The starting design was an antibody Fv, a pair of heavy-chain and light-chain variable domains, directed at a terminase from a viral metagenome (possibly a single domain of it). All structures, and the effect of every sequence change, were inferred by computation rather than measured.

Target: MGLSYYWKLRQRVEICHIEIKKKLDALVQAPPEDTTMEKLYDIVKLAAIRDQLERRATLLINEDTY

Starting design: VH: EVQLVESGGGLVQPGGSLRLSCAASGFTFDYYQDHWVRQAPGKGLEWVAYIFTELGSISYADSVKGRFTISADTSKNTAYLQMNSLRAEDTAVYYCARAVFDYSDDSSLYFIDVMQYWGQGTLVTVSS VL: DIQMTQSPSSLSASVGDRVTITCRASQSIENELAWYQQKPGKAPKLLIYSASSLQSGVPSRFSGSRSGTDFTLTISSLQPEDFATYYCQQDAIESYTFGQGTKVEIK

Co-folded model of the target and the binder:
Amino acid sequence: MGLSYYWKLRQRVEICHIEIKKKLDALVQAPPEDTTMEKLYDIVKLAAIRDQLERRATLLINEDTY
Amino acid sequence: EVQLVESGGGLVQPGGSLRLSCAASGFTFDYYQDHWVRQAPGKGLEWVAYIFTELGSISYADSVKGRFTISADTSKNTAYLQMNSLRAEDTAVYYCARAVFDYSDDSSLYFIDVMQYWGQGTLVTVSS
Amino acid sequence: DIQMTQSPSSLSASVGDRVTITCRASQSIENELAWYQQKPGKAPKLLIYSASSLQSGVPSRFSGSRSGTDFTLTISSLQPEDFATYYCQQDAIESYTFGQGTKVEIK
């Protein structure tokens, strides 16, 4: 794997991070009764995606450093 | 129905300037790159620049660095290409294209970051 | 920058033929390769992304594959509407380089 692919993974990680923050801020600002399991599940899924992308990016750097 | 519409092309003398616009409508995605891609008469496609406003990322092809500036006004859903110090080899049809970024409940790693949407192009002619 | 070397530069084929177009990247790009179709006077149209994923609305006769840094676009049974120029494009790094294009002519 080339290091050129790493930057693309970092963009995707940053998108997840920004979207998670937006969704959390919206929940904090809304009345508690507007918080649904679907909204919480969406955040959990984004966090799982971010964590998987972050791990992939870490593997790419480790492969390039001997 | 999503749409990209370029404008601002025309005839300009070498050393002159033009500003292209790419107006987007009908899009519902919050994360996207706007690209400019050009095609000289009878030639292939050449990527020029992109902007990803939400991440603060901009990149240019070496052939245009220092002469072209890409920008966006997200409140107007419009991207711009300011072209300065124009040369004859800049003569081309200029397309704007949009890469949208999304994920799916069925595919947790699925981001599409390729140029899915294209305008019809605007012609820039640089000639004496 | 990543160079994308596309071959052949042009080809002629009959309706119903299997057509193969190849694109080689100068360095590893994983699966970050797209294929576009362009007809005269029209904007390009995305066919394939991520090397082998078919874009929505694209006929199933189009397919993409990868072997290392070699990428292939295949049209399993060429149709008259497939007369066009085809481009590969890397989207692995910020330079978004296109191949030189392959013109497909119908006999």
């Amino acid at each position: 794997m080339g290091l050129s692919y790493y930057w693309k993974l970092r963009q995707r990680v940053e998108i997840c991070h920004i979207e998670i923050k937006k969704k959390l801020d919206a929940l904090v600002q809304a009345p508690p009764e507007d918080t649904t399991m679907e909204k919480l599940y969406d955040i959990v899924k984004l966090a799982a995606i971010r964590d998987q992308l972050e791990r992939r990016a870490t593997l790419l750097i480790n492969e390039d450093t001997y | 129905e999503v749409q990209l519409v370029e404008s601002g092309g025309g005839l300009v003398q070498p050393g002159g300037s033009l500003r292209l616009s790419c107006a987007a409508s009908g899009f519902t995605f919050d994360y996207y790159q706007d690209h400019w891609v050009r095609q000289a008469p009878g030639k292939g496609l050449e990527w020029v620049a992109y902007i990803f406003t939400e991440l603060g990322s901009i990149s240019y092809a070496d052939s245009v660095k220092g002469r072209f500036t890409i920008s966006a006004d997200t409140s107007k859903n419009t991207a711009y290409l300011q072209m300065n110090s124009l040369r004859a080899e800049d003569t081309a049809v200029y397309y704007c294209a949009r890469a949208v970024f999304d994920y799916s409940d069925d595919s947790s790693l699925y981001f599409i970051d390729v140029m899915q949407y294209w305008g019809q192009g605007t012609l820039v002619t640089v000639s004496s | 920058d990543i160079q994308m070397t596309q071959s052949p530069s042009s080809l002629s084929a009959s309706v119903g033929d299997r057509v193969t177009i190849t694109c080689r990247a100068s360095q590893s790009i994983e699966n970050e390769l797209a294929w576009y179709q362009q007809k005269p006077g029209k904007a390009p149209k995305l066919l394939i992304y991520s090397a082998s994923s078919l874009q929505s609305g694209v006929p199933s006769r189009f397919s993409g594959s990868r072997s290392g840094t070699d990428f292939t676009l295949t049209i399993s049974s060429l149709q008259p509407e497939d007369f066009a120029t085809y481009y590969c494009q890397q989207d692995a790094i910020e330079s978004y380089t296109f191949g030189q294009g392959t013109k497909v002519e119908i006999k």

Numbering runs sequentially along each chain. The Fv lay against target helices, with heavy-chain Tyr31, Phe52, Leu55 and Phe101 gathered around target Ile15. The heavy-chain CDR3 loop reached target Leu46, Ile49 and Leu53, while the light chain covered target Ser4 to Arg12. Each step modified the best design so far, termed the template.

Step 1 put leucine in place of heavy-chain Tyr50, which grazed target Gln11, and phenylalanine in place of heavy-chain Leu109, which rested on target Gln52 and Leu53. The predicted interaction was essentially unaffected. Position 50 kept no stable contact, and the new ring met target Lys45 and Ile49, apparently trading one patch for another.

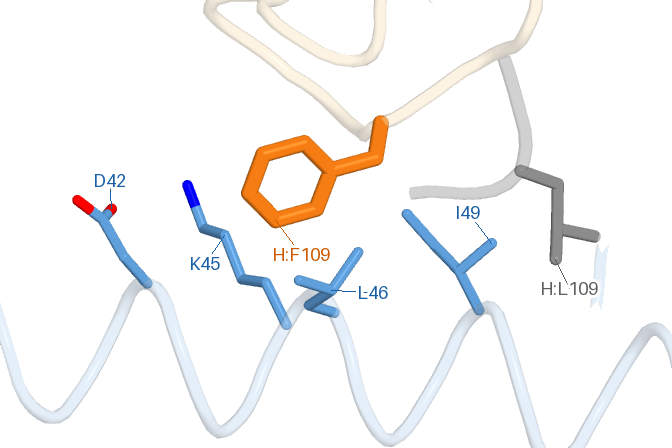
Phenylalanine in place of heavy-chain Leu109 near target Lys45 and Ile49, with the old side chain gray, the new one orange and target residues blue. Here and below, any dashes link polar atoms that lie close in one sampled model; only those that persist from model to model count as bonds in the text.

Step 2 placed arginine at light-chain Glu30 and tryptophan at light-chain Glu32. Both glutamates had lain against target Tyr5, and Glu32 formed a salt bridge with target Arg12. The pair was judged a loss for predicted binding. No reliable pose emerged; a more positive loop may suit this basic region poorly.

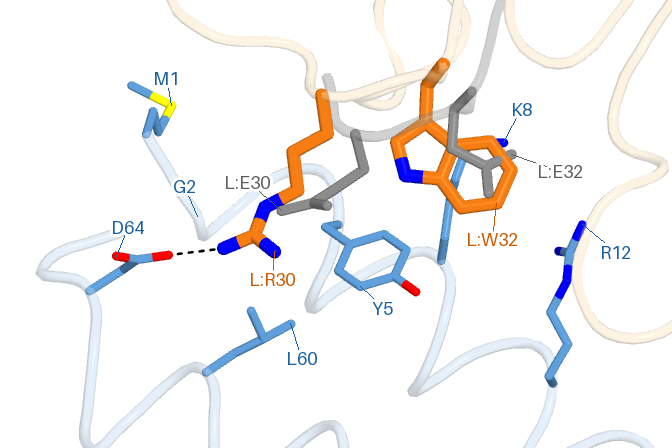
Arginine and tryptophan in place of light-chain Glu30 and Glu32, with target Tyr5, Lys8 and Arg12.

Step 3 tested serine in place of heavy-chain Asp105, the salt-bridge partner of target Lys45. Afterwards the Fv was expected to bind much as before. Serine only brushed the lysine, suggesting that the bridge contributed little.

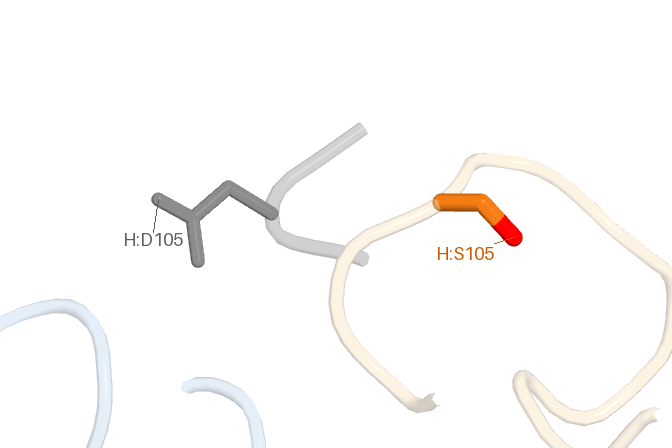
Serine in place of heavy-chain Asp105.

Step 4 combined arginine in place of heavy-chain Leu55, tryptophan in place of heavy-chain Asp105 and phenylalanine in place of light-chain Glu30. These had contacted, respectively, target Gln11, Glu14 and Ile15; Lys45; and Tyr5. The modelled interaction roughly kept the template's strength. Arginine retained only target Glu14, perhaps offset by the new rings reaching target Tyr41 and Leu60.

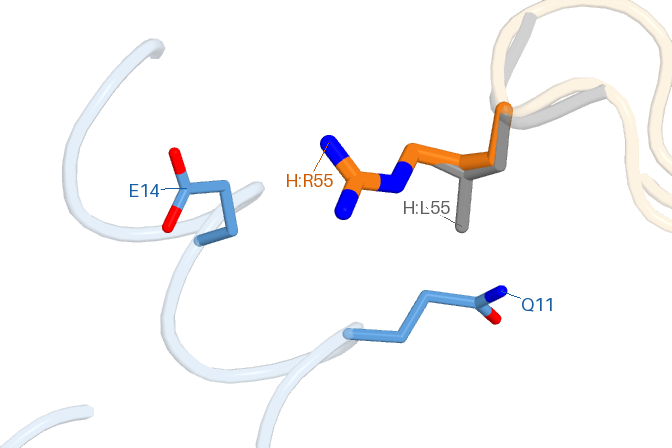
Arginine in place of heavy-chain Leu55, with target Gln11 and Glu14.

Step 5 introduced aspartate at heavy-chain Tyr31, tyrosine at heavy-chain Phe101 and asparagine at light-chain Glu30, beside target Tyr5. Both old rings touched target Ile15, and Tyr31 also covered target Ile18 and hydrogen-bonded to Glu19 and Lys22. Next to the template, the variant was predicted to bind worse. Its placement was uncertain, but aspartate would plausibly remove nonpolar cover and repel target Glu19.

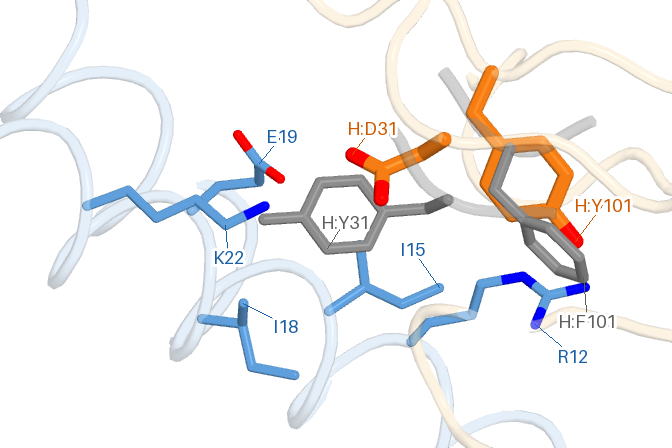
Aspartate and tyrosine in place of heavy-chain Tyr31 and Phe101, with target Ile15, Ile18, Glu19 and Lys22.

Step 6 put threonine in place of heavy-chain Phe101, valine in place of heavy-chain Leu109 and threonine in place of light-chain Ile93. The originals touched, in turn, target Ile15, Gln52 with Leu53, and Ser4. The computed interaction was largely unaffected. Both smaller heavy-chain residues made only glancing contact, but new hydrogen bonds, from heavy-chain Gln33 to target Gln11 and light-chain Tyr96 to target Lys8, may have compensated.

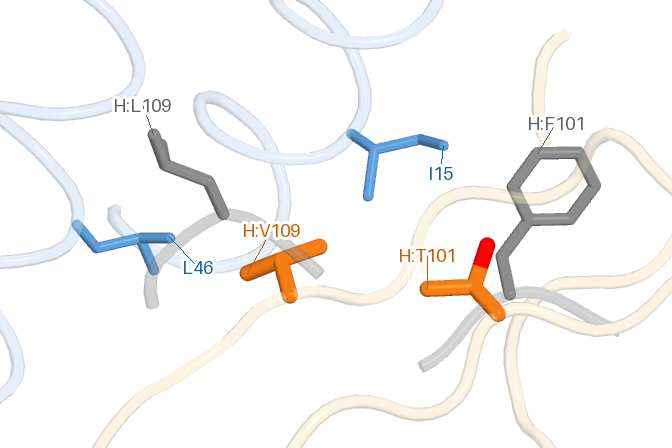
Threonine and valine in place of heavy-chain Phe101 and Leu109, with target Ile15 and Leu46.

Step 7 placed glutamate at heavy-chain Tyr50, on the edge of target Gln11, and arginine at heavy-chain Phe101, against target Ile15. This amounted to a predicted loss for binding. The complex could not be placed with confidence. Since uncharged replacements at both positions had been tolerated, burying charge was a plausible cause.

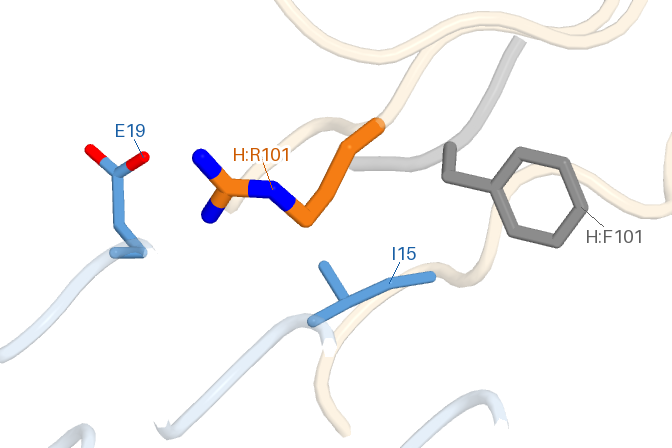
Arginine in place of heavy-chain Phe101, with target Ile15 and Glu19.

Step 8 paired histidine in place of heavy-chain Tyr50, again near target Gln11, with leucine in place of heavy-chain Phe111, which lay among target Arg12, Cys16, Ile49 and Leu53. The resulting Fv was predicted to bind about as before. Neither new residue held a contact, but heavy-chain Tyr103 and Ser104 gained hydrogen bonds to target Glu19 and Lys45, possibly making up the difference.

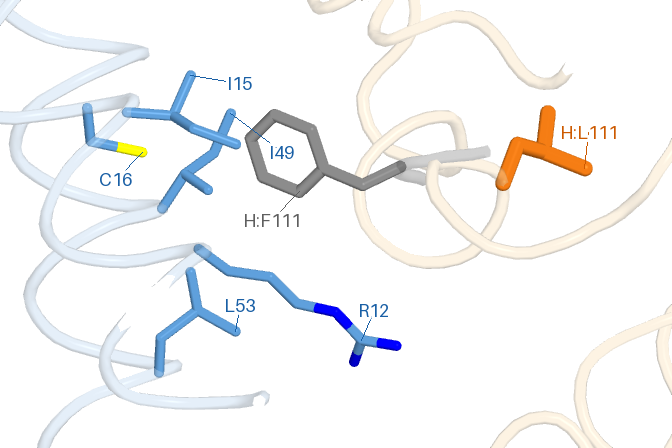
Leucine in place of heavy-chain Phe111, with target Arg12, Cys16, Ile49 and Leu53.

Step 9 tested serine in place of light-chain Asp91, which had a backbone hydrogen bond with target Lys8. The modelled interaction gained strength, and the variant became the template. The backbone bond persisted, and heavy-chain Gln33 gained a hydrogen bond to target Gln11. A small neutral residue may fit better than a carboxylate that had formed no salt bridge.

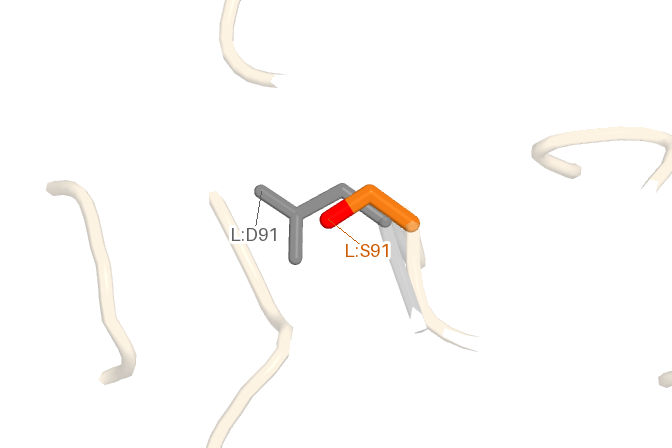
Serine in place of light-chain Asp91.

Step 10 put glutamate in place of heavy-chain Tyr110, which had no stable contact, and tyrosine in place of heavy-chain Phe111, then against target Arg12 and Leu53. It also returned aspartate to light-chain Ser91, beside target Lys8. Relative to the template, predicted binding was worse. The aspartate now paired with Lys8, but the new tyrosine disengaged, and heavy-chain Asp30 and Asp113 lost bridges to target Lys22 and Arg12. These losses probably outweighed the new pairing.

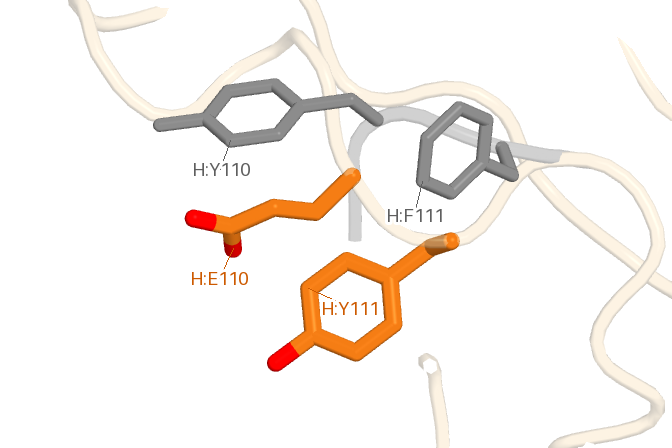
Glutamate and tyrosine in place of heavy-chain Tyr110 and Phe111.

Step 11 placed proline at heavy-chain Tyr103, which rested on target Leu46, and tryptophan at the unengaged heavy-chain Tyr110. The predicted interaction suffered. Proline met target Glu19 instead, and tryptophan lay on target Arg12, which heavy-chain Phe111 no longer touched. Proline's rigid backbone or tryptophan's bulk may have shifted the loop.

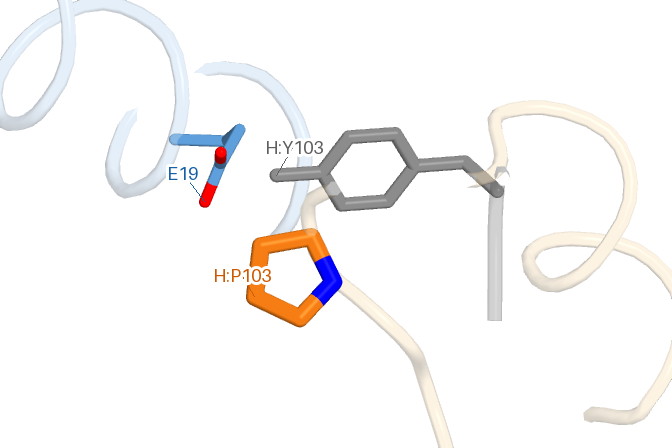
Proline in place of heavy-chain Tyr103, with target Glu19.

Step 12 introduced alanine at heavy-chain Phe101, asparagine at heavy-chain Tyr103 and glutamate at heavy-chain Asp113. The rings had covered target Ile15 and Leu46, and the aspartate bridged target Lys8 and Arg12. Together these counted as a loss for computed binding. Alanine and asparagine held no contacts, and glutamate bridged only Arg12. Removing two rings at once probably cost too much nonpolar packing.

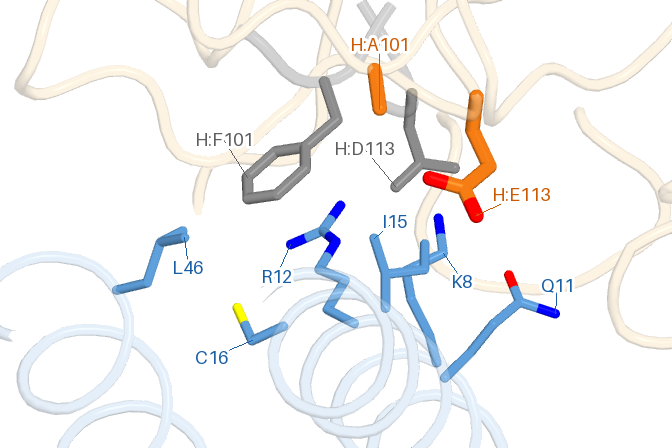
Alanine and glutamate in place of heavy-chain Phe101 and Asp113, with target Lys8, Arg12 and Ile15.

Step 13 put asparagine in place of heavy-chain Asp30, paired with target Lys22 but close to Glu19, and methionine in place of heavy-chain Phe111, against target Arg12 and Leu53. The Fv was then expected to bind more loosely. Both positions disengaged, and heavy-chain Asp113 lost its bridge to target Arg12. Flexible methionine may have seated the loop less firmly, though the lost charge could also have mattered.

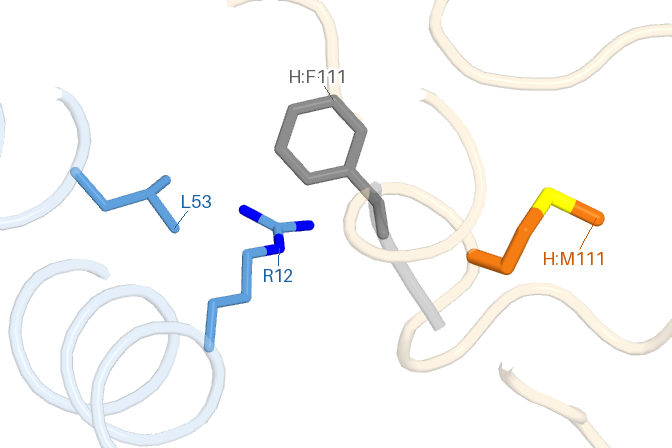
Methionine in place of heavy-chain Phe111, with target Arg12 and Leu53.

Step 14 again placed leucine at heavy-chain Phe111, now with methionine at light-chain Glu32. Both originals contacted target Arg12, and the glutamate also hydrogen-bonded to target Tyr5. The modelled interaction lost a great deal of strength. No dependable pose remained. Because this leucine had been tolerated in step 8, on the earlier template, suspicion fell mainly on the missing carboxylate.

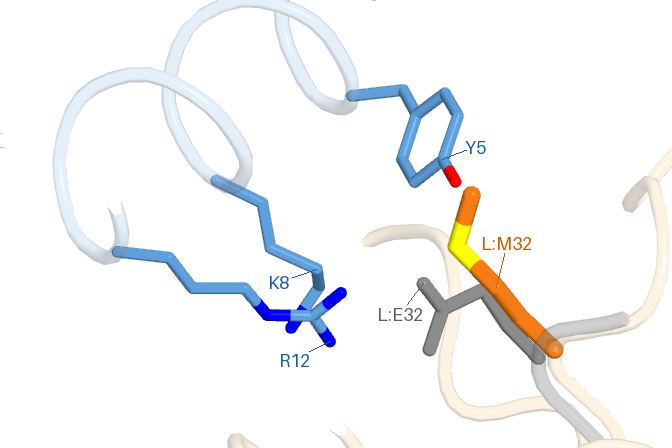
Methionine in place of light-chain Glu32, laid onto the earlier pose with target Tyr5, Lys8 and Arg12.

Step 15 combined aspartate in place of heavy-chain Tyr103, on target Leu46, with proline in place of light-chain Ala92, on target Tyr5. Beside the template, the variant was predicted to bind far worse. Its position was unresolved. A carboxylate near target Leu46 and Glu19 would be poorly accommodated, and proline could have distorted light-chain CDR3.

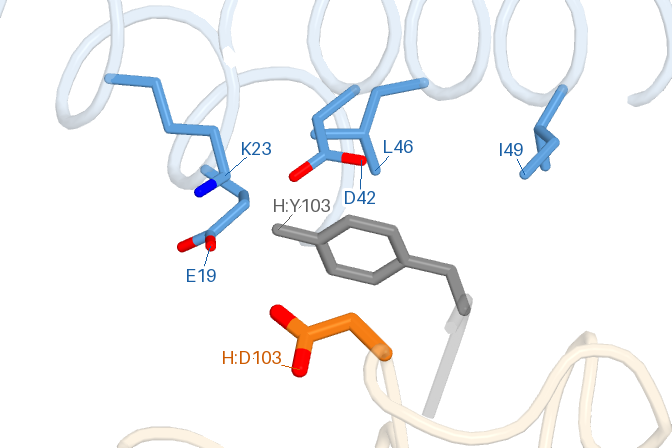
Aspartate in place of heavy-chain Tyr103, laid onto the earlier pose with target Glu19, Leu46 and Ile49.

Step 16 tested phenylalanine in place of heavy-chain Tyr103, on target Leu46, and threonine in place of heavy-chain Asp105, by then only skimming target Lys45. The predicted interaction benefited, and both substitutions entered the template. Phenylalanine spanned target Ile15, Glu19 and Leu46, heavy-chain Tyr110 reached Leu46 too, and threonine made no lasting contact. Losing the hydroxyl may have let the ring settle between the nonpolar residues, although that change was not tested alone.

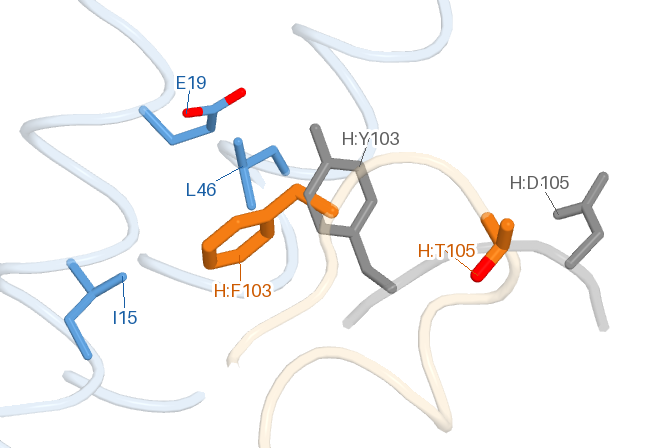
Phenylalanine and threonine in place of heavy-chain Tyr103 and Asp105, with target Ile15, Glu19 and Leu46.

Step 17 put tyrosine in place of light-chain Ala92, which touched target Met1 and Tyr5. This appeared to make little difference to predicted binding, and the template stood. The ring contacted only Tyr5, so its bulk seemed to add nothing.

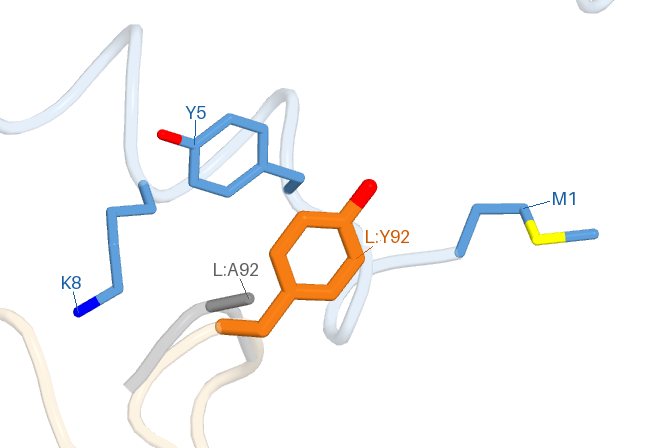
Tyrosine in place of light-chain Ala92, with target Met1, Tyr5 and Lys8.

Step 18 repeated that substitution alongside isoleucine in place of heavy-chain Glu54, which now grazed target Ile18, and threonine in place of light-chain Ser52, which had no stable contact. The Fv was then expected to bind more tightly, and all three were kept. Isoleucine packed against Ile18, while heavy-chain Ser57 and light-chain Glu94 replaced heavy-chain Gln33 as hydrogen-bond partners of target Gln11. With the tyrosine neutral alone and the threonine making no contact, the nonpolar match at position 54 was the likeliest, though unproven, explanation.

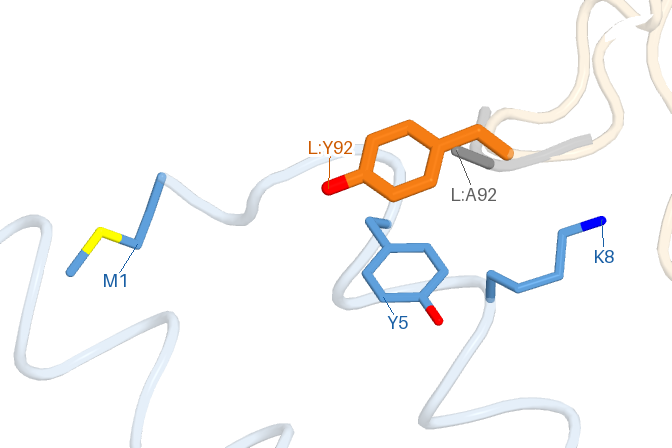
Tyrosine in place of light-chain Ala92, with target Met1, Tyr5 and Lys8.

This variant was the best overall, carrying heavy-chain Ile54, Phe103 and Thr105 and light-chain Thr52, Ser91 and Tyr92. It was predicted to bind far better than the starting design, with moderate confidence in the modelled interface.

Final design: VH: EVQLVESGGGLVQPGGSLRLSCAASGFTFDYYQDHWVRQAPGKGLEWVAYIFTILGSISYADSVKGRFTISADTSKNTAYLQMNSLRAEDTAVYYCARAVFDFSTDSSLYFIDVMQYWGQGTLVTVSS VL: DIQMTQSPSSLSASVGDRVTITCRASQSIENELAWYQQKPGKAPKLLIYSATSLQSGVPSRFSGSRSGTDFTLTISSLQPEDFATYYCQQSYIESYTFGQGTKVEIK

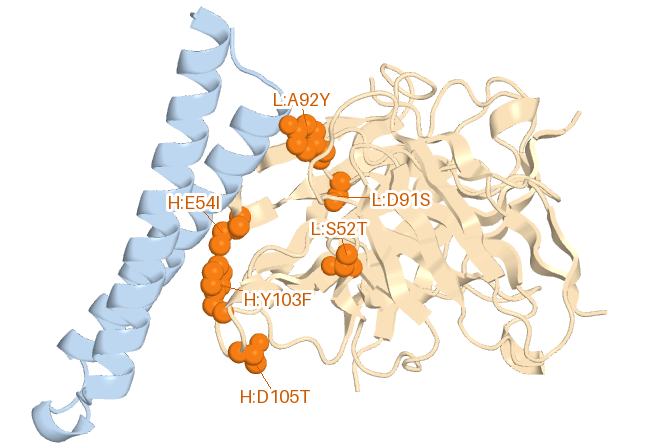
The final complex, with the target pale blue, the Fv pale orange and side chains that differ from the start as orange spheres.

The predictions favored nonpolar cover over target Ile15, Ile18, Leu46, Ile49 and Leu53, supplied by aromatic rings at heavy-chain positions 31, 52, 101, 103, 110 and 111 and aliphatic residues at 54 and 55. They also favored carboxylates at light-chain 32 and heavy-chain 113 facing the basic patch of target Lys8 and Arg12, with neutral serine at light-chain 91. Heavy-chain 50, 105 and 109 tolerated several uncharged replacements, and the bridge to target Lys45 appeared dispensable. The changes to avoid, though seen only in combinations, were charge at heavy-chain 31, 101 or 103, loss of the ring at heavy-chain 103, proline there or at light-chain 92, and removal of light-chain Glu32. Replacing heavy-chain Phe111 never helped and usually accompanied weaker predicted binding.